Recognition of the transcriptional activator AllS by a minibinder

A threonine in a loop, flanked by a second threonine and an arginine, marked the binding site on AllS, an HTH-type transcriptional activator from Pseudomonadota. More arginines lay nearby, along with a partly hydrophobic helical surface. The binder was a helical protein of 85 residues.

Target sequence: MASWEGMQEFTAVADCGSFTRAARRLGISIAQVSRQVGQLEERLGARLLYRTTRQLSLTEAGELYLAHCRQLLESLADASRRCRNCRLRRRDN

Starting binder: SSEIREARDEMAALFYGGSIAEYLDEHPEKGKELEKIVNEILQKRRFTLERIRRLKELLREMGVLEKEEEIARIMDKAERILENQ

All structures and changes in binding were predicted by computation, and none was measured.

The threonine was target T53. At the start, binder residues Y16, L24 and E35 lay against it, while D25 and E35 formed salt bridges with the target's adjacent R54. The binder's first helix also crossed target F19, A31, S34 and R35. Each design was made from the best one so far, called the parent, and all mutations were in the binder.

The first design carried E35->K in helix 3, replacing the glutamate that hydrogen-bonded to target T53 and paired with R54. When it was assessed, the verdict was a loss of predicted binding. No reliable complex emerged, plausibly because a positive charge now faced the arginine.

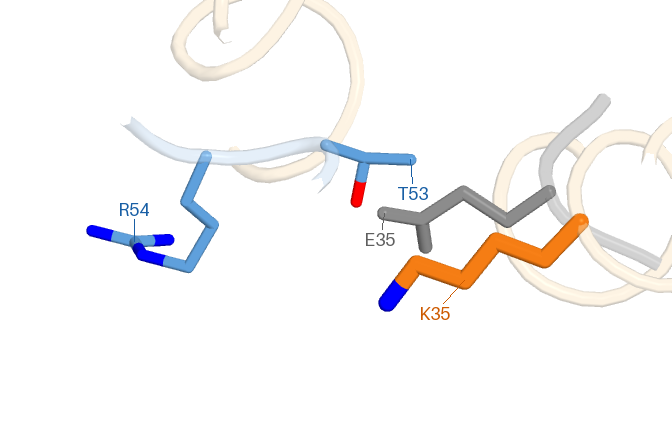
E35->K beside target T53 and R54, with the old side chain gray, the new one orange and target residues blue. Here and below, any dashes link polar atoms that lie close in one sampled model; a bond that most other predictions lack is treated as absent in the text.

The next design combined F15->Y, A21->G and E35->Y. F15 had grazed target T52 and T53, A21 had rested on R54, and E35 had engaged both T53 and R54. Computed binding was far weaker. The binder could not be placed with confidence, and the loss could not be assigned to any one mutation.

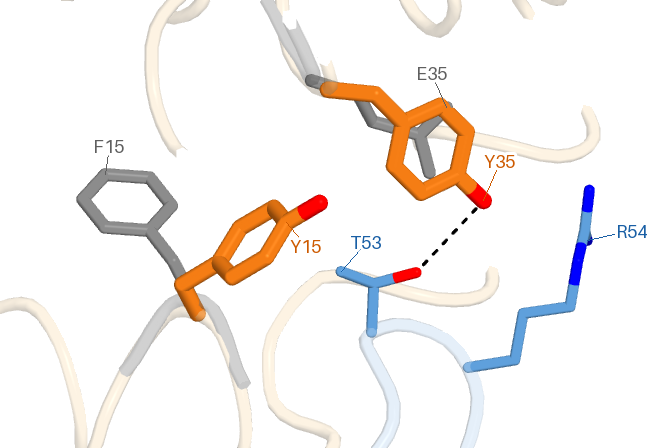
E35->Y and F15->Y with target T53 and R54.

L24->W changed a helix 2 leucine that lay against target T53 and R54. With it included, the binder was expected to outbind the parent, and this design became the new parent. Tryptophan kept both contacts and added a hydrogen bond to T53, while binder L34 and V38 closed in on the same threonine. A broad ring with a hydrogen-bond donor probably suited this polar loop, outweighing lost contacts that included the salt bridge from E35 to target R54.

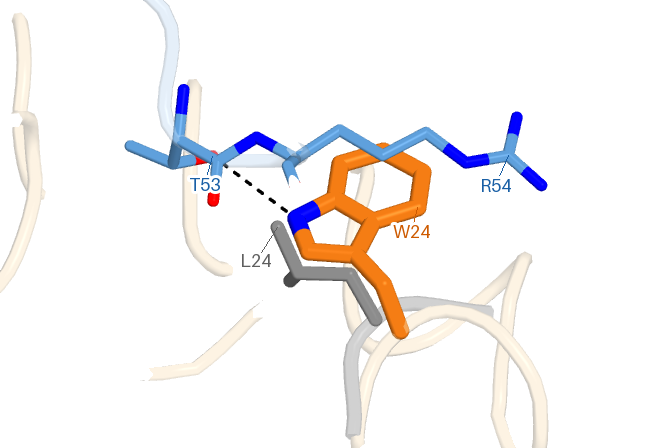
L24->W at target T53 and R54, with the old binder laid onto the new pose.

Y16->L, A21->M and E70->N came together. Y16, in helix 1, had covered target R51, T52 and T53, whereas A21 and E70 only brushed target R54 and I30, respectively. The predicted verdict was greatly reduced binding, with no dependable pose. Removing the aromatic ring from the loop was a likely cause, although it was not tested alone.

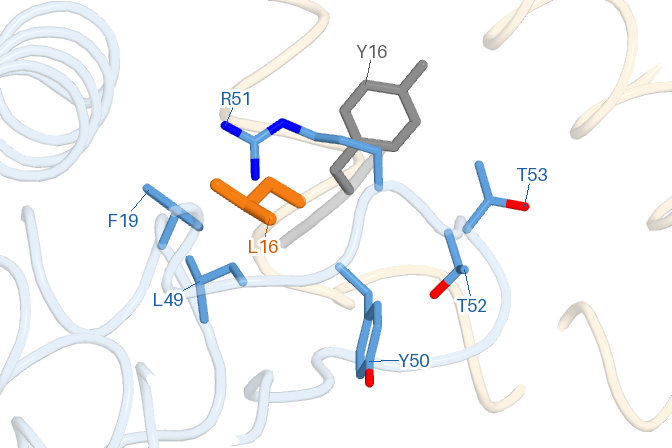
Y16->L near target F19, R51, T52 and T53, with the variant laid onto the earlier pose.

A12->E, F15->L and E70->H altered three marginal contacts: A12 with target S34, F15 with T52 and T53, and E70 with I30. Once they were made, the modelled interaction was undermined. E12 gained a salt bridge to target R51 and H70 settled against I30, while binder D9 left target A31. These contacts did not readily explain the decline.

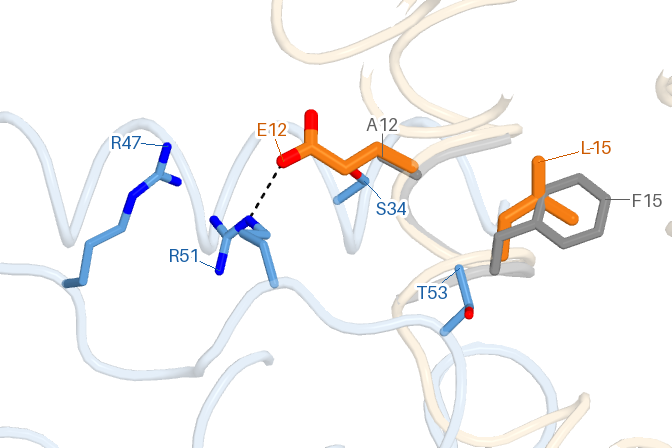
A12->E and F15->L with target S34, R47, R51 and T53.

Another design joined E6->D, A21->L and E35->N. E6 and A21 had skimmed target A31 and R54, while E35 had touched target T52 and made hydrogen bonds to T53, including its backbone. The assessment was a predicted loss. L21 reached R54, but N35 held only part of the glutamate's contacts, D6 had no stable partner, and binder D9 let go of target A31, S34 and R35. Any of these losses might have contributed.

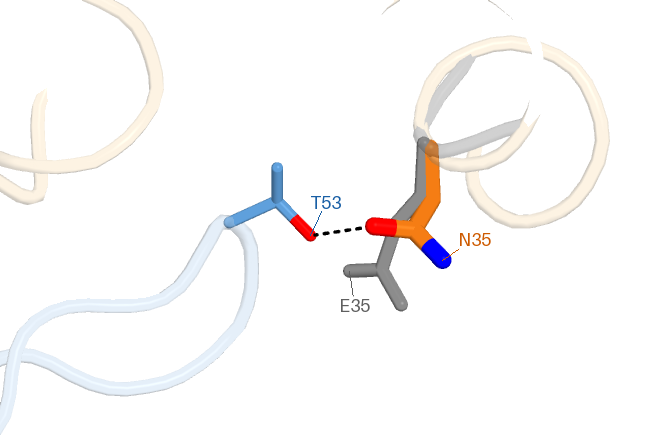
E35->N at target T53, with the old binder laid onto the new pose.

E35->N was then made alone, replacing the same glutamate at target T52 and T53. The calculation gave weaker binding. Asparagine still hydrogen-bonded to T53 but lost the bond to its backbone and the contact with T52. A neutral amide was probably a poorer partner than a carboxylate for the donors in this arginine-rich loop.

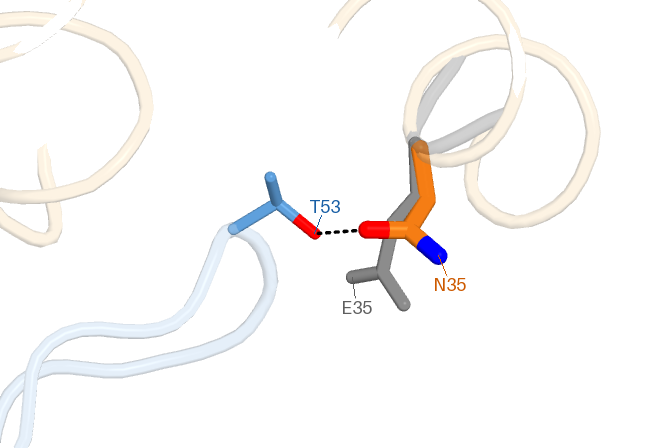
E35->N alone at target T53, with the old binder superposed on the new pose.

Q43->K replaced a helix 3 glutamine at the fringe of target R47 and R51. With this mutation, the binder was predicted to underperform the parent. Lysine found no lasting contact, and binder D9 lost its hold on target A31, S34 and R35. Repulsion from the two arginines was a reasonable explanation.

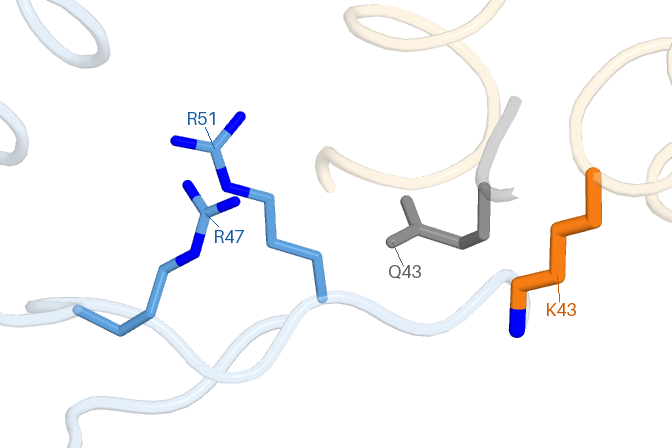
Q43->K with target R47 and R51.

G17->D, E35->A and V38->M followed. The binder's G17, in the loop after helix 1, had lightly touched target G17, S18, F19 and L56, while E35 and V38 both met target T53. The computed verdict was sharply reduced binding, and no trustworthy complex was obtained. Crowding at the glycine and loss of the hydrogen bonds to T53 were both possible causes.

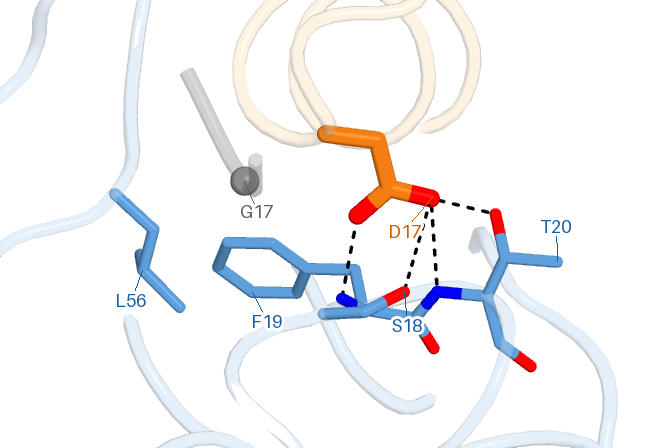
Binder G17->D with target S18, F19, T20 and L56.

A12->E, G18->P and E35->R changed residues that had, respectively, grazed target S34, grazed Q55 and L56, and bonded to T53. Once they were introduced, the predicted interaction was severely weakened and the pose became uncertain. Proline may have distorted the binder's loop, and arginine at 35 repeated the charge reversal seen with lysine, but their effects could not be separated.

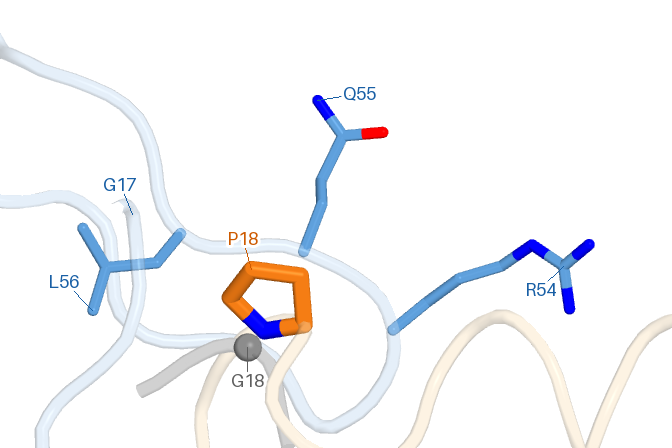
Binder G18->P with target G17, R54, Q55 and L56.

A12->M, S19->G and E35->D were made together. A12 had bordered target S34, S19 had lacked a steady partner, and E35 had engaged target T52 and T53. On assessment, the result was a predicted gain, and all three mutations passed into the new parent. D35 kept a hydrogen bond to T53, G19 approached target S18 and T20, and M12 made no stable contact. Binder E22 paired with target R21 and E70 met target T20, although D9 lost its contacts. Retaining an acid while loosening the binder's loop may have helped, but no mutation was isolated.

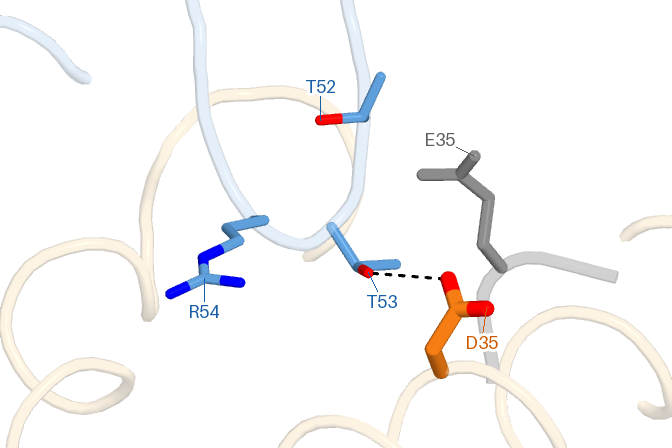
E35->D with target T52, T53 and R54.

The next design carried A21->K, D35->S and E70->S. A21 had brushed target R54 and Q55, D35 had bonded to T53, and E70 had rested on T20. Binding was computed to be weaker. K21 lay against Q55 and S35 still bonded to T53, but S70 scarcely reached T20, and binder W24 lost a hydrogen bond to the T53 backbone. Removing two acids and adding a lysine probably suited the basic site poorly.

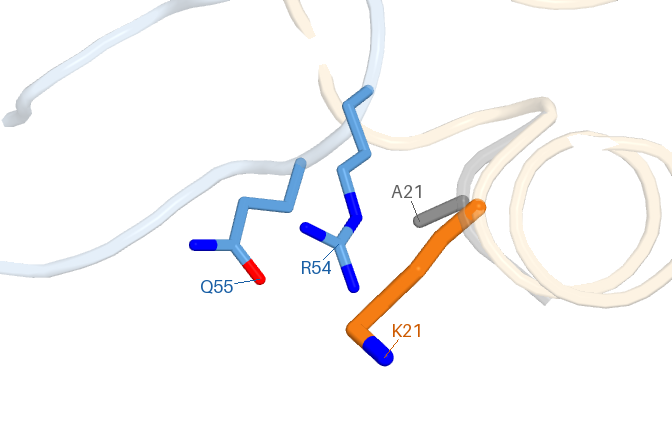
A21->K with target R54 and Q55.

G18->H, G19->Y and D25->W introduced three rings. The two binder glycines had lain lightly against the target around S18, and D25 had just reached target R54. With these included, the binder was expected to fall far behind the parent. No confident placement was found, perhaps because the binder's loop needed the small size or backbone freedom of glycine.

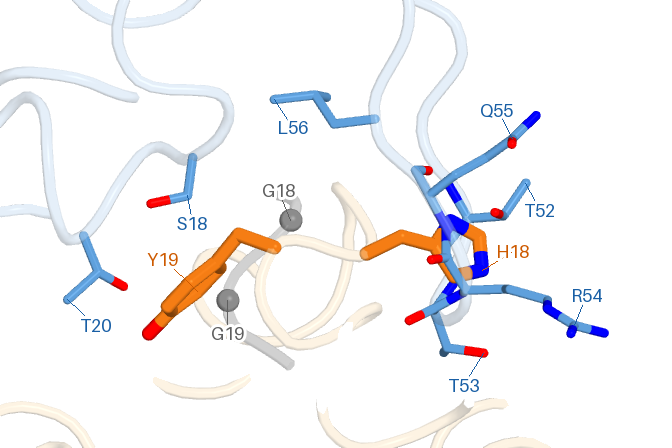
G18->H and G19->Y near target S18, T20 and T52 through L56, with the variant laid onto the earlier pose.

I20->L changed a binder loop residue in faint contact with target T53. The modelled verdict was much reduced binding. Leucine only grazed T53 and R54. Contacts along helix 1 were rearranged, and binder E22 and E70 parted from target R21 and T20. The altered branching may have shifted the binder, though the local contacts did not explain so large a loss.

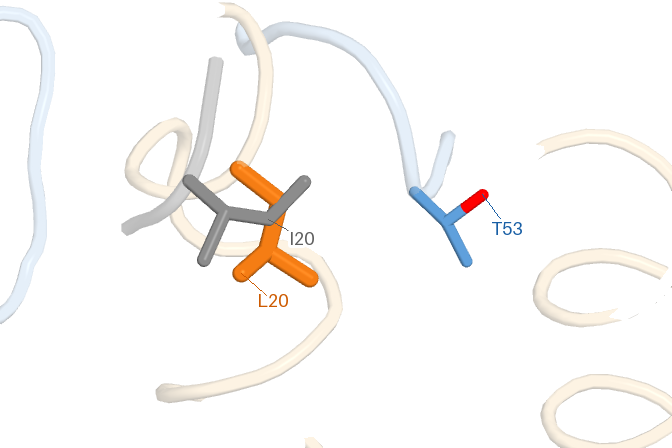
I20->L with target T53.

Q43->E replaced a glutamine that had no steady target contact in this parent. Once it was made, the predicted interaction stayed about as strong, and the parent was retained. E43 formed salt bridges with target R47 and R51, and binder D9 regained its contacts. Losses elsewhere apparently offset these gains: the backbone hydrogen bond between binder G17 and target F19, the pairing of E22 with target R21, and the bond from W24 to the backbone of target T53.

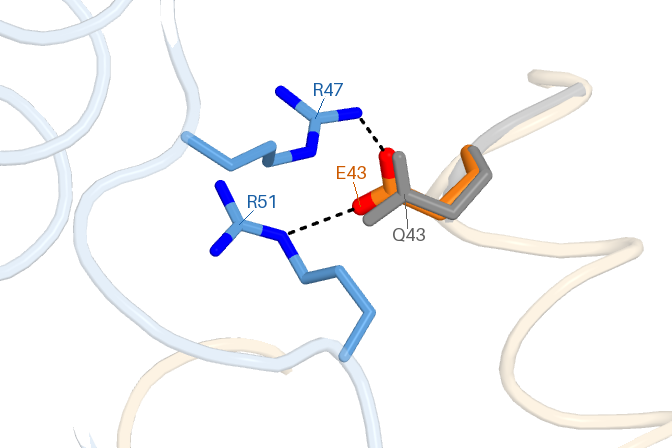
Q43->E at target R47 and R51, with the old binder laid onto the new pose.

I20->L and Q43->E were then combined with I74->L. I20 had skimmed target T53, Q43 had lacked a partner, and I74, in helix 5, had rested on target I30. The assessment was a gain in predicted binding, and all three were kept. L20 now sat against T53, E43 bridged target R47 and R51, and L74 made no lasting contact. Elsewhere the changes resembled those with Q43->E alone. Since neither I20->L nor Q43->E had helped singly, the gain presumably arose from their combination, from I74->L, or from both.

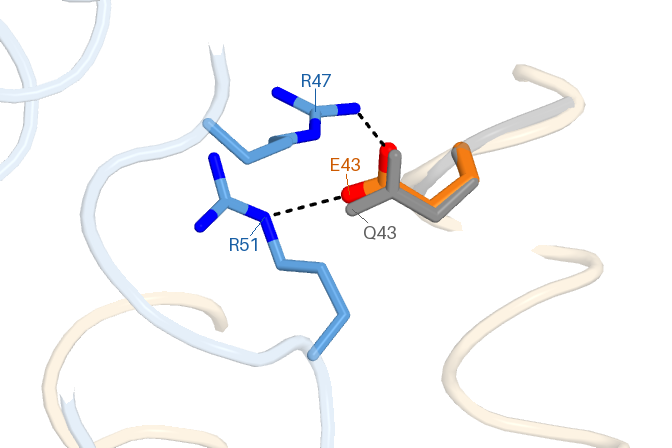
Q43->E in the triple mutant at target R47 and R51, with the old binder laid onto the new pose.

This design was the best overall, with a confidently modelled interface and far better predicted binding than the start. It carried A12->M, S19->G, I20->L, L24->W, E35->D, Q43->E and I74->L.

Final binder: SSEIREARDEMMALFYGGGLAEYWDEHPEKGKELDKIVNEILEKRRFTLERIRRLKELLREMGVLEKEEEIARLMDKAERILENQ

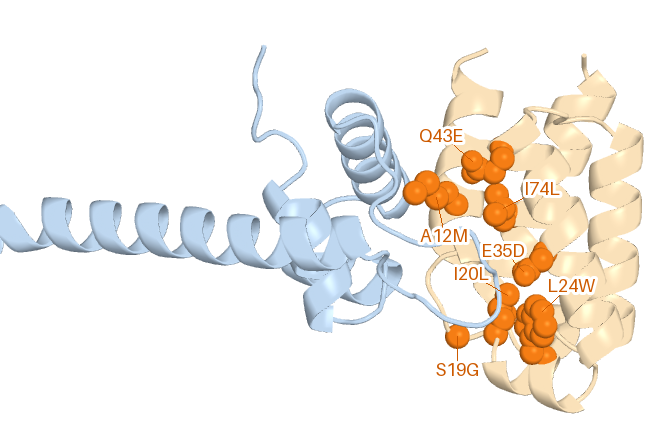
The final complex, with the target pale blue, the binder pale orange and side chains that differ from the start as orange spheres.

The predictions favored a binder that enclosed target T53 with aromatic residues at 16 and 24, aliphatic residues at 20, 34 and 38, and a hydrogen-bonding acid at 35. Tryptophan at 24 was the only mutation predicted to help on its own. Around this core, acids met the target's arginines, with binder D9 at R35, D25 at R54 and E43 at R47 and R51, while binder A13 and L14 covered the hydrophobic patch of target F19 and I30.

The predictions disfavored lysine at 35 or 43, loss of the acid at 35, and leucine at 20 without its accompanying mutations. Designs that replaced Y16 or the binder's loop glycines also fared badly, although only in combinations that left the cause uncertain. A new salt bridge did not guarantee a predicted gain, and its value seemed to depend on which contacts survived elsewhere.